Interviewer: The target is small ribosomal subunit protein uS2c (rps2) from Bigelowiella natans: MNFELKNFNTIRINKNQTILIKTTNLENSSKEDTYQFILKMLKAGVHFGHKIKKWNPKMSPFIYQKLQGIHIIDIIQSYTYLKKACKLVYSKSLTDNYNTFLFVGTKKQSPIPNSIFYHASRCNSFYINNKWLSGMLTNWENTTRSINTLKYLKVYQKTNMFSKLSMKTHSIIDKKKNRLEKYFGGIQNMTSLPSTVILVGQHNEITASKECRKLGINNITILDTDCNPEFVDLFIPANDDSSSSLNLILGELQVAINIGRQKFCENLKTWKNSSSILKQI

The starting nanobody, numbered sequentially, is: EVQLVESGGGLVQPGGSLRLSCAASGFTFSDNTMAWYRQAPGKGRELVAYIYSDDSTSYADSVKGRFTISRDNAKNTLYLQMNSLRPEDTAVYYCARDDYTWGSYTYTDYWGQGTLVTVSS

Co-folded model of the target and the binder:
Amino acid sequence: MNFELKNFNTIRINKNQTILIKTTNLENSSKEDTYQFILKMLKAGVHFGHKIKKWNPKMSPFIYQKLQGIHIIDIIQSYTYLKKACKLVYSKSLTDNYNTFLFVGTKKQSPIPNSIFYHASRCNSFYINNKWLSGMLTNWENTTRSINTLKYLKVYQKTNMFSKLSMKTHSIIDKKKNRLEKYFGGIQNMTSLPSTVILVGQHNEITASKECRKLGINNITILDTDCNPEFVDLFIPANDDSSSSLNLILGELQVAINIGRQKFCENLKTWKNSSSILKQI
Amino acid sequence: EVQLVESGGGLVQPGGSLRLSCAASGFTFSDNTMAWYRQAPGKGRELVAYIYSDDSTSYADSVKGRFTISRDNAKNTLYLQMNSLRPEDTAVYYCARDDYTWGSYTYTDYWGQGTLVTVSS
Repeated sequence: MNFELKNFNTIRINKNQTILIKTTNLENSSKEDTYQFILKMLKAGVHFGHKIKKWNPKMSPFIYQKLQGIHIIDIIQSYTYLKKACKLVYSKSLTDNYNTFLFVGTKKQSPIPNSIFYHASRCNSFYINNKWLSGMLTNWENTTRSINTLKYLKVYQKTNMFSKLSMKTHSIIDKKKNRLEKYFGGIQNMTSLPSTVILVGQHNEITASKECRKLGINNITILDTDCNPEFVDLFIPANDDSSSSLNLILGELQVAINIGRQKFCENLKTWKNSSSILKQI
Repeated sequence: EVQLVESGGGLVQPGGSLRLSCAASGFTFSDNTMAWYRQAPGKGRELVAYIYSDDSTSYADSVKGRFTISRDNAKNTLYLQMNSLRPEDTAVYYCARDDYTWGSYTYTDYWGQGTLVTVSS
């Protein structure tokens, strides 16, 4: 799919030289575009839930049917909730604050950690894909201290003084730095709390979800059939086991974030250059 | 058709307060991100504040702590409460609707006609 942004800045000047600035759009999603995207979701396996025995009954409204021992998620609802989530993250990305988004997903032996890293990296966002440590957000001062220690050790290891330390001391410092990198590497450049957290794998991230609620941070979660929808502000009922399903959903969120950041960047350039533009008019 | 009509602008002394209103019609107001922009004489359009569909807000650094964006979904009305006004806040203030179409990856800005705010003694 060729991705192309069209930004229409239409200045309507009536015959009386109105100064009003209106931007009018001409493009809507076609019904065929919607249908093609749903087919893409079906091909990615977005609708395949967990085994029937593992379901959470509160997910019942989002289950379409049972098939061969597996719950099938209602793809129309998956589409609708994904659309809402993409609109929300687009809106939240209209800012110069790169701390806005934190992607979280740490379930081992699943495609989740790799998908989280891949998509967060491609929209200049932060991530936790190894382990959520209790208090990472609610105890932000301690988290900041750990981040600063990680940054210090990275610089220290490149110094001549470090190379002259005993092998025992060298090993202790290496172990500490590697542990901090494992847990804090994805947030080492964060300077403030995020406004929006994107979670995958609710059961593994219940502590993160609780911290978001305590701090009033928006929580967008991909919920499979074994998840509880009552603890989330906005969720996408979808398969969270398949790499193709995760990459489709996180990819759409990634694209929406990038579009909003691009729009904000273009607006900012226009403002900074407005006096030169007005001189030309 | 989408219509955005601003009101409440006027002349105010430095340190004063003013409340802008924007009456909206022609779309589902509560589902949309709404914004205030301003354009000072000889300058480009500047973002003032957003209010998102979940009613969370964000502000430009120049107005944080002084301005408050809000809305009344029952009246389809967007508000901007401006406190501690300064001469640099003098501008035409525009109500805006940001309409993002996810499937086609396009966005549209809808603007009102603007209302003039002048801050001078």

Designer: Every structure and every verdict on binding here comes from prediction, not measurement.

Interviewer: What happens with binder Thr33 to Tyr, Tyr50 to Gly and Tyr107 to Arg?

Designer: The modelled interface improves, making this mutant the reference that further edits build on. In CDR1, Tyr33 loses threonine's hydrogen bond to target Ser91 but reaches target Leu94, previously covered by Tyr50 of CDR2. In CDR3, Arg107 forms a salt bridge with target Glu266, though it sits near the like charge of Lys263. The pose also shifts, and no edit can take sole credit.

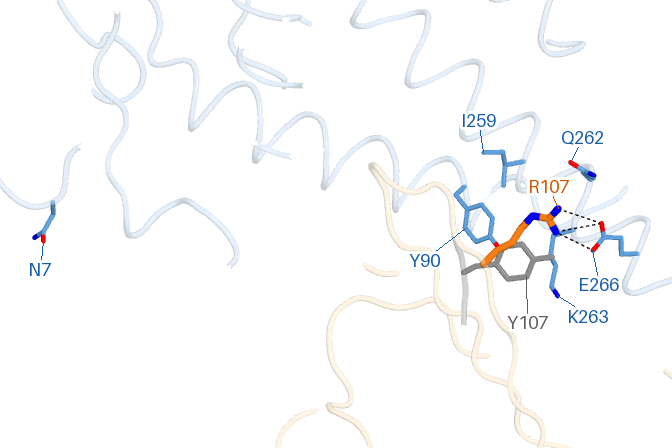
Binder Tyr107 to Arg near target Tyr90, Lys263 and Glu266, with the old side chain gray, the new orange and target residues blue. Here and below, any dashes link polar atoms that lie close in one sampled model; the text goes by what most predictions agree on, which may be fewer bonds.

Interviewer: And binder Tyr52 to Thr, Asp98 to Leu and Tyr105 to Val?

Designer: That mutant comes out far behind in the prediction and is dropped. In the reference, Tyr52 of CDR2 lies against target Leu88, Ser91 and Lys92, while CDR3's Asp98 and Tyr105 hydrogen-bond to target Tyr90 and Glu252, respectively. Removing those rings and polar groups may cost too much, but the mutant cannot be placed reliably.

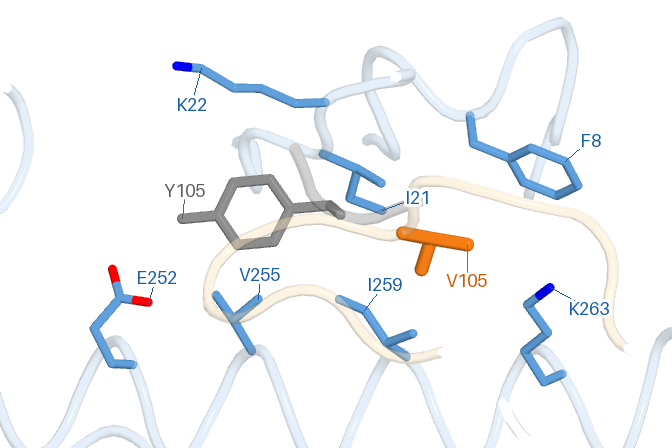
Binder Tyr105 to Val, with target Glu252, Val255 and Ile259.

Interviewer: What about binder Phe27 to Ser, Thr106 to Arg, Arg107 to Tyr and Tyr110 to His?

Designer: Together they are expected to enhance affinity, and the mutant becomes the reference. Only position 107 contacts the target steadily. Tyrosine keeps the packing against target Tyr90, Ile259 and Lys263, and trades the Glu266 salt bridge for a hydrogen bond. Removing a positive charge beside Lys263 may help, and that lysine pairs with binder Asp98.

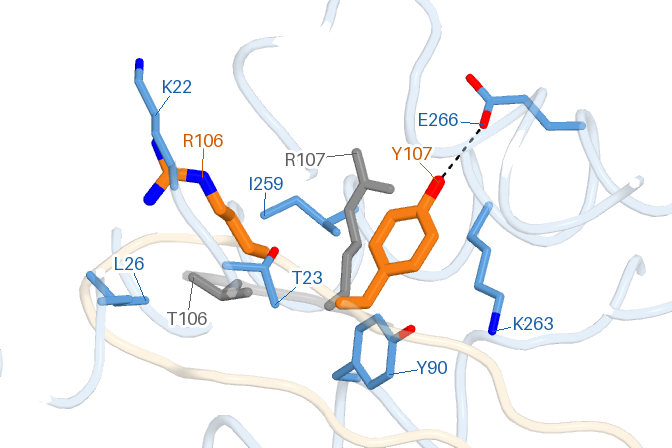
Binder Arg107 to Tyr and Thr106 to Arg near target Tyr90, Lys263 and Glu266, with the old binder overlaid on the new pose.

Interviewer: How does binder Ser27 to Phe fare with Asn32 to Asp?

Designer: It comes out about level in the prediction, so the reference stays. In CDR1, Asn32 only grazes target Lys87, whereas Asp32 forms a salt bridge with it; position 27 makes no lasting contact. The bridge may barely repay the cost of pulling water away from the charges.

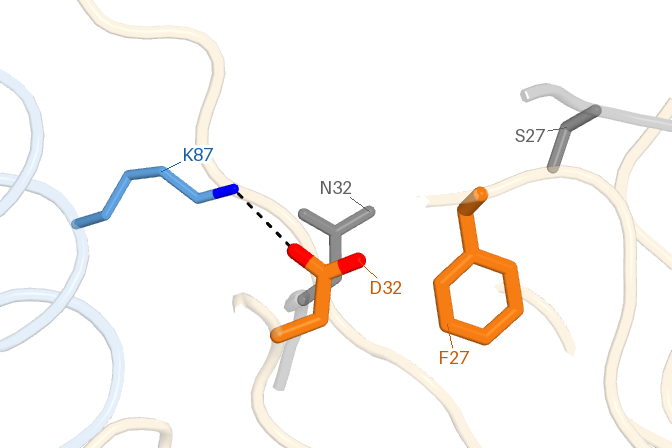
Binder Asn32 to Asp and Ser27 to Phe, with target Lys87.

Interviewer: And binder Ser27 to Phe with Arg97 to Ala?

Designer: The modelled interface deteriorates, and neither edit is kept. Neither position engages the target before or after, so direct contacts don't explain it. Arg97 might support CDR3 from its base, and the shifted pose brings binder Asp31 near the like charge of target Glu27.

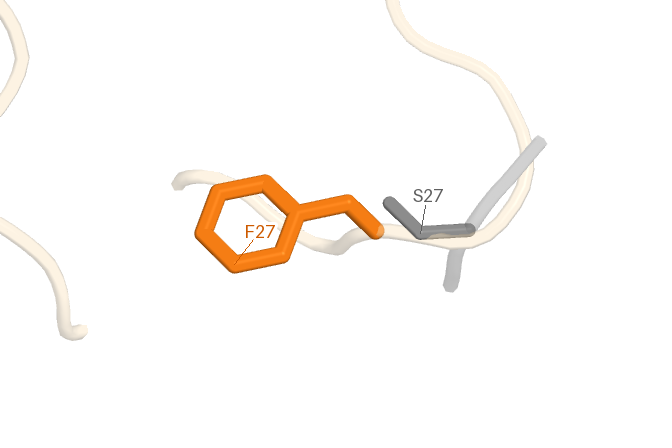
Binder Ser27 to Phe, with no target residue close enough to draw.

Interviewer: What if binder Ser27 to Phe accompanies Thr108 to Glu?

Designer: Predicted affinity is essentially unchanged, and the reference stands. Position 108 in CDR3, like 27, has no stable contact with either side chain. Elsewhere, new contacts such as binder Gln39 against target Leu278 may offset losses such as binder Tyr107's hydrogen bond.

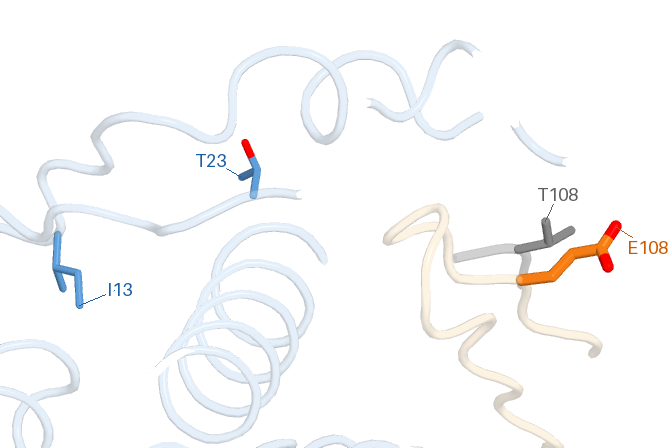
Binder Thr108 to Glu, with target Ile13 and Thr23.

Interviewer: And binder Ser27 to Phe with Ser53 to Pro?

Designer: By the model, this mutant is probably less likely to bind, so it is set aside. Ser53 in CDR2 skims target Leu88, and proline skims Ser91 too. As the pose moves, binder framework residues Tyr37 and Arg45 lose their packing against target Trp271, which may outweigh new polar contacts.

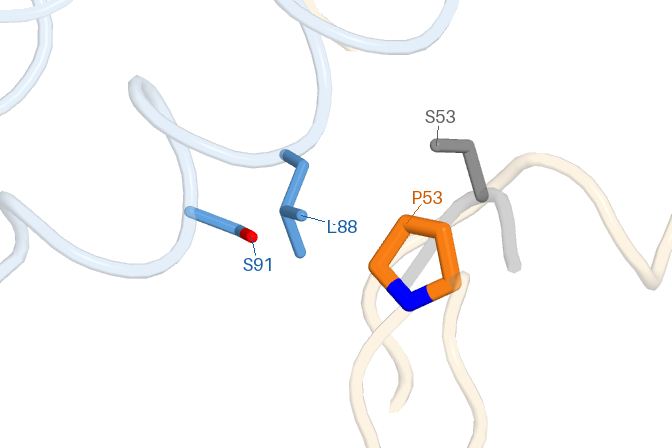
Binder Ser53 to Pro, with target Leu88 and Ser91.

Interviewer: What about binder Ser27 to Phe with Asn32 to Thr?

Designer: It comes out slightly ahead in the prediction and becomes the reference. Neither new side chain holds on to the target, so the benefit seems indirect. In the adjusted pose, binder Asp54 hydrogen-bonds to target Asn218, binder Asp99 pairs with target Lys87, and binder Tyr100 meets target Cys86.

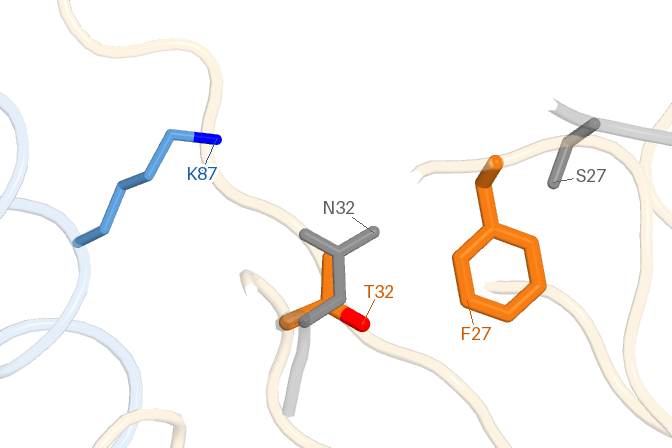
Binder Asn32 to Thr and Ser27 to Phe, with target Lys87.

Interviewer: What follows from binder Thr32 to Asn, Gly103 to Pro and Ser104 to Gly?

Designer: The modelled interface improves slightly, and this is now the reference. In CDR3, Pro103 rests against target Asp33 and Phe37, where glycine has no lasting contact. Gly104 brushes target Lys22, while binder Asn32 stays unengaged. Proline may add packing and stiffen the loop, though its effect isn't isolated.

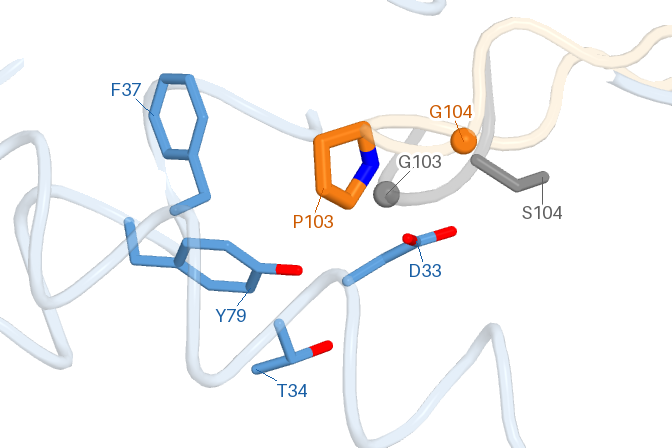
Binder Gly103 to Pro and Ser104 to Gly near target Asp33 and Phe37, with the old binder overlaid on the new pose.

Interviewer: And binder Ser30 to Asp with Asp99 to Glu?

Designer: These are expected to reduce affinity sharply and are discarded. In the reference, Ser30 of CDR1 has no steady partner, while Asp99 of CDR3 pairs with target Lys87. Glutamate keeps the charge but may be too long. With no trustworthy pose, and Asp30 also present, the cause is uncertain.

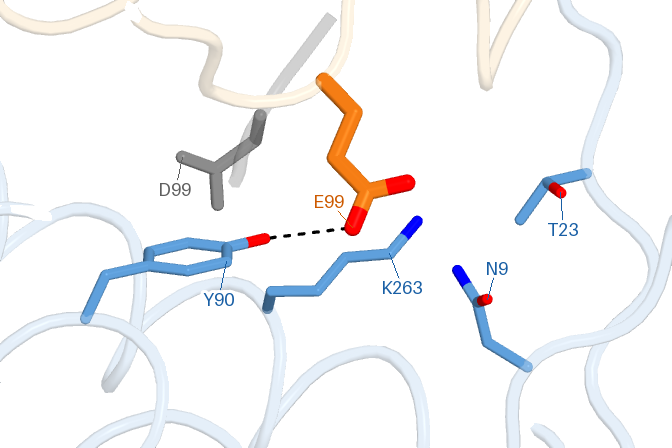
Binder Asp99 to Glu, with target Tyr90 and Lys263 and the old binder overlaid on the new pose.

Interviewer: How about binder Asn32 to Ala, Pro103 to Gly and Gly104 to Ser?

Designer: The prediction is roughly a tie, leaving the reference in place. Position 32 remains unengaged, and proline's packing against target Asp33 and Phe37 disappears. Either that packing matters little, or gains elsewhere compensate, including a salt bridge from binder Asp54 to target Lys92.

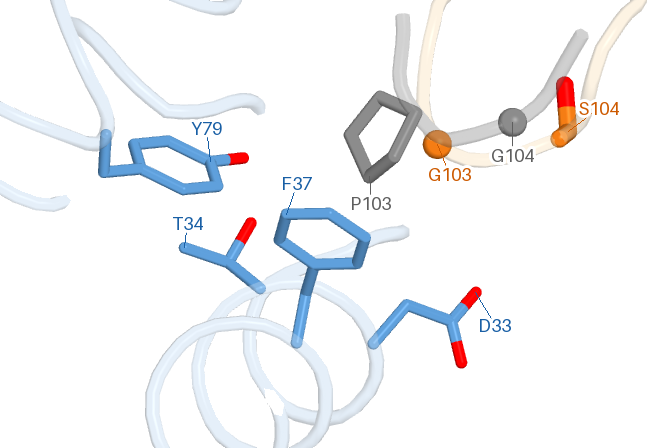
Binder Pro103 to Gly and Gly104 to Ser, with target Asp33 and Phe37.

Interviewer: And binder Ser30 to Asp alongside Pro103 to Gly and Gly104 to Ser?

Designer: This mutant falls behind in the prediction and isn't kept. Proline's packing is lost again, but the same loop edits are tolerated alongside Ala32, so suspicion falls on Asp30. It has no steady target partner, so contacts don't reveal why.

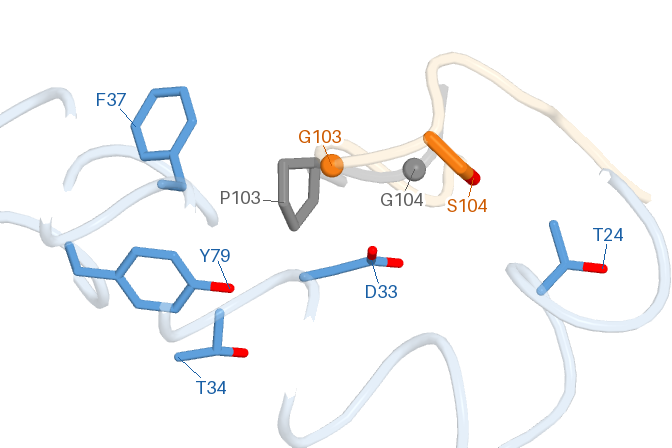
Binder Pro103 to Gly and Gly104 to Ser, with target Thr24, Asp33 and Phe37.

Interviewer: What does binder Asp54 to Arg do alone?

Designer: It makes binding far less likely, by the model, and the reference holds. Asp54 in CDR2 sits against target Leu88 and hydrogen-bonds to Asn218. Arginine yields no dependable pose; plausibly it is too bulky there, or is repelled by nearby target Lys92.

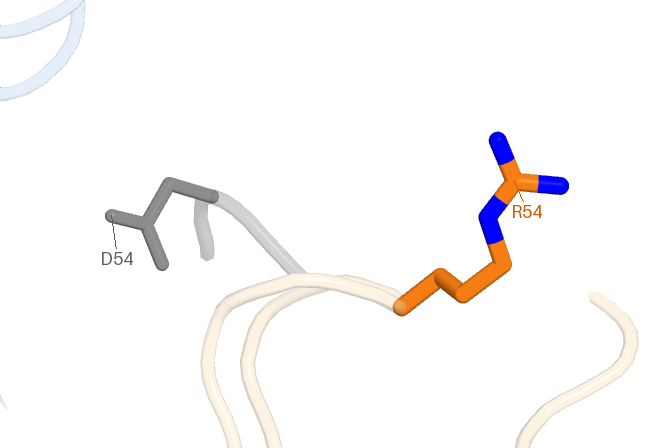
Binder Asp54 to Arg, with the old binder overlaid on the new pose and no target residue close enough to draw.

Interviewer: And binder Asp99 to Thr, Pro103 to Gly and Gly104 to Ser?

Designer: The modelled interface deteriorates severely, with no credible placement, and the mutant is dropped. Neutral threonine cannot replace aspartate's salt bridge to target Lys87. The other edits can be tolerated, which implicates position 99. Earlier references manage without that bridge, so aspartate may also shape the loop.

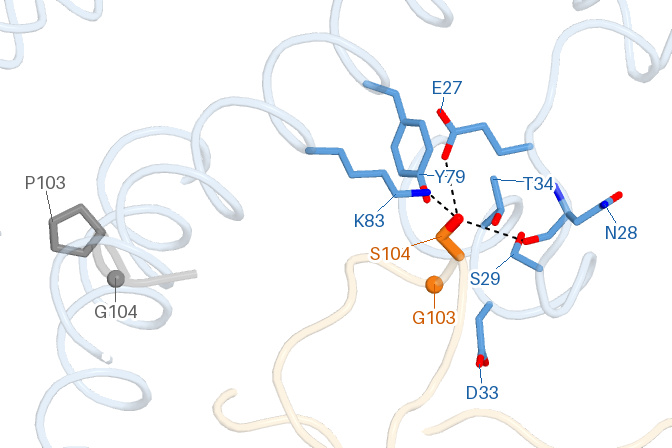
Binder Pro103 to Gly and Gly104 to Ser, with target Asp33, Tyr79 and Lys83 and the old binder overlaid on the new pose.

Interviewer: Which design is best overall?

Designer: The reference that introduces Pro103 and Gly104: EVQLVESGGGLVQPGGSLRLSCAASGFTFSDNYMAWYRQAPGKGRELVAGIYSDDSTSYADSVKGRFTISRDNAKNTLYLQMNSLRPEDTAVYYCARDDYTWPGYRYTDHWGQGTLVTVSS

It also carries Tyr33, Gly50, Arg106 and His110. It comes out far ahead of the start in the prediction, with moderate confidence in its interface.

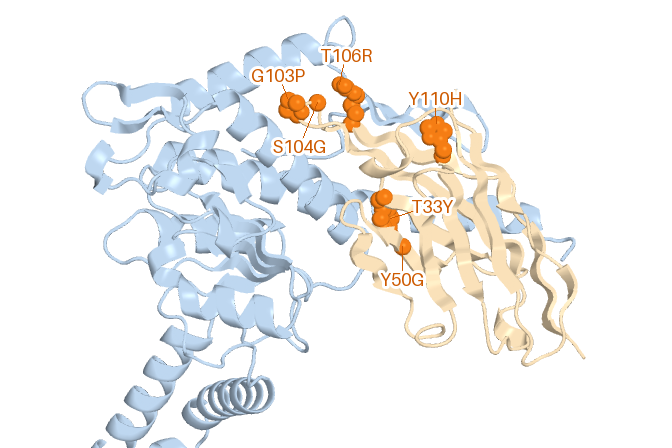
The final complex, with the target pale blue, the binder pale orange and side chains that differ from the start as orange spheres.

Interviewer: What does this target want from a binder?

Designer: The predictions favor an aromatic CDR3 against the target's helices. Binder Tyr100 and Trp102, never varied, cover a surface including target Phe37, Cys86 and Ile259. Binder Tyr105 and Tyr107 combine packing with hydrogen bonds to target Glu252 and Glu266. Outside that loop, binder Tyr33 covers target Leu94, and framework Tyr37, Arg45 and Trp111 meet target Trp271.

They also favor short acidic side chains: binder Asp54, Asp98 and Asp99 face target Asn218, Lys263 and Lys87, respectively. Binder Pro103 looks optional, and an added salt bridge from position 32 brings no evident gain. The clearest thing to avoid is arginine at 54. Combined edits also argue against replacing Asp99 or Arg97, introducing Asp30 or probably Pro53, and stripping Tyr52, Asp98 and Tyr105 together.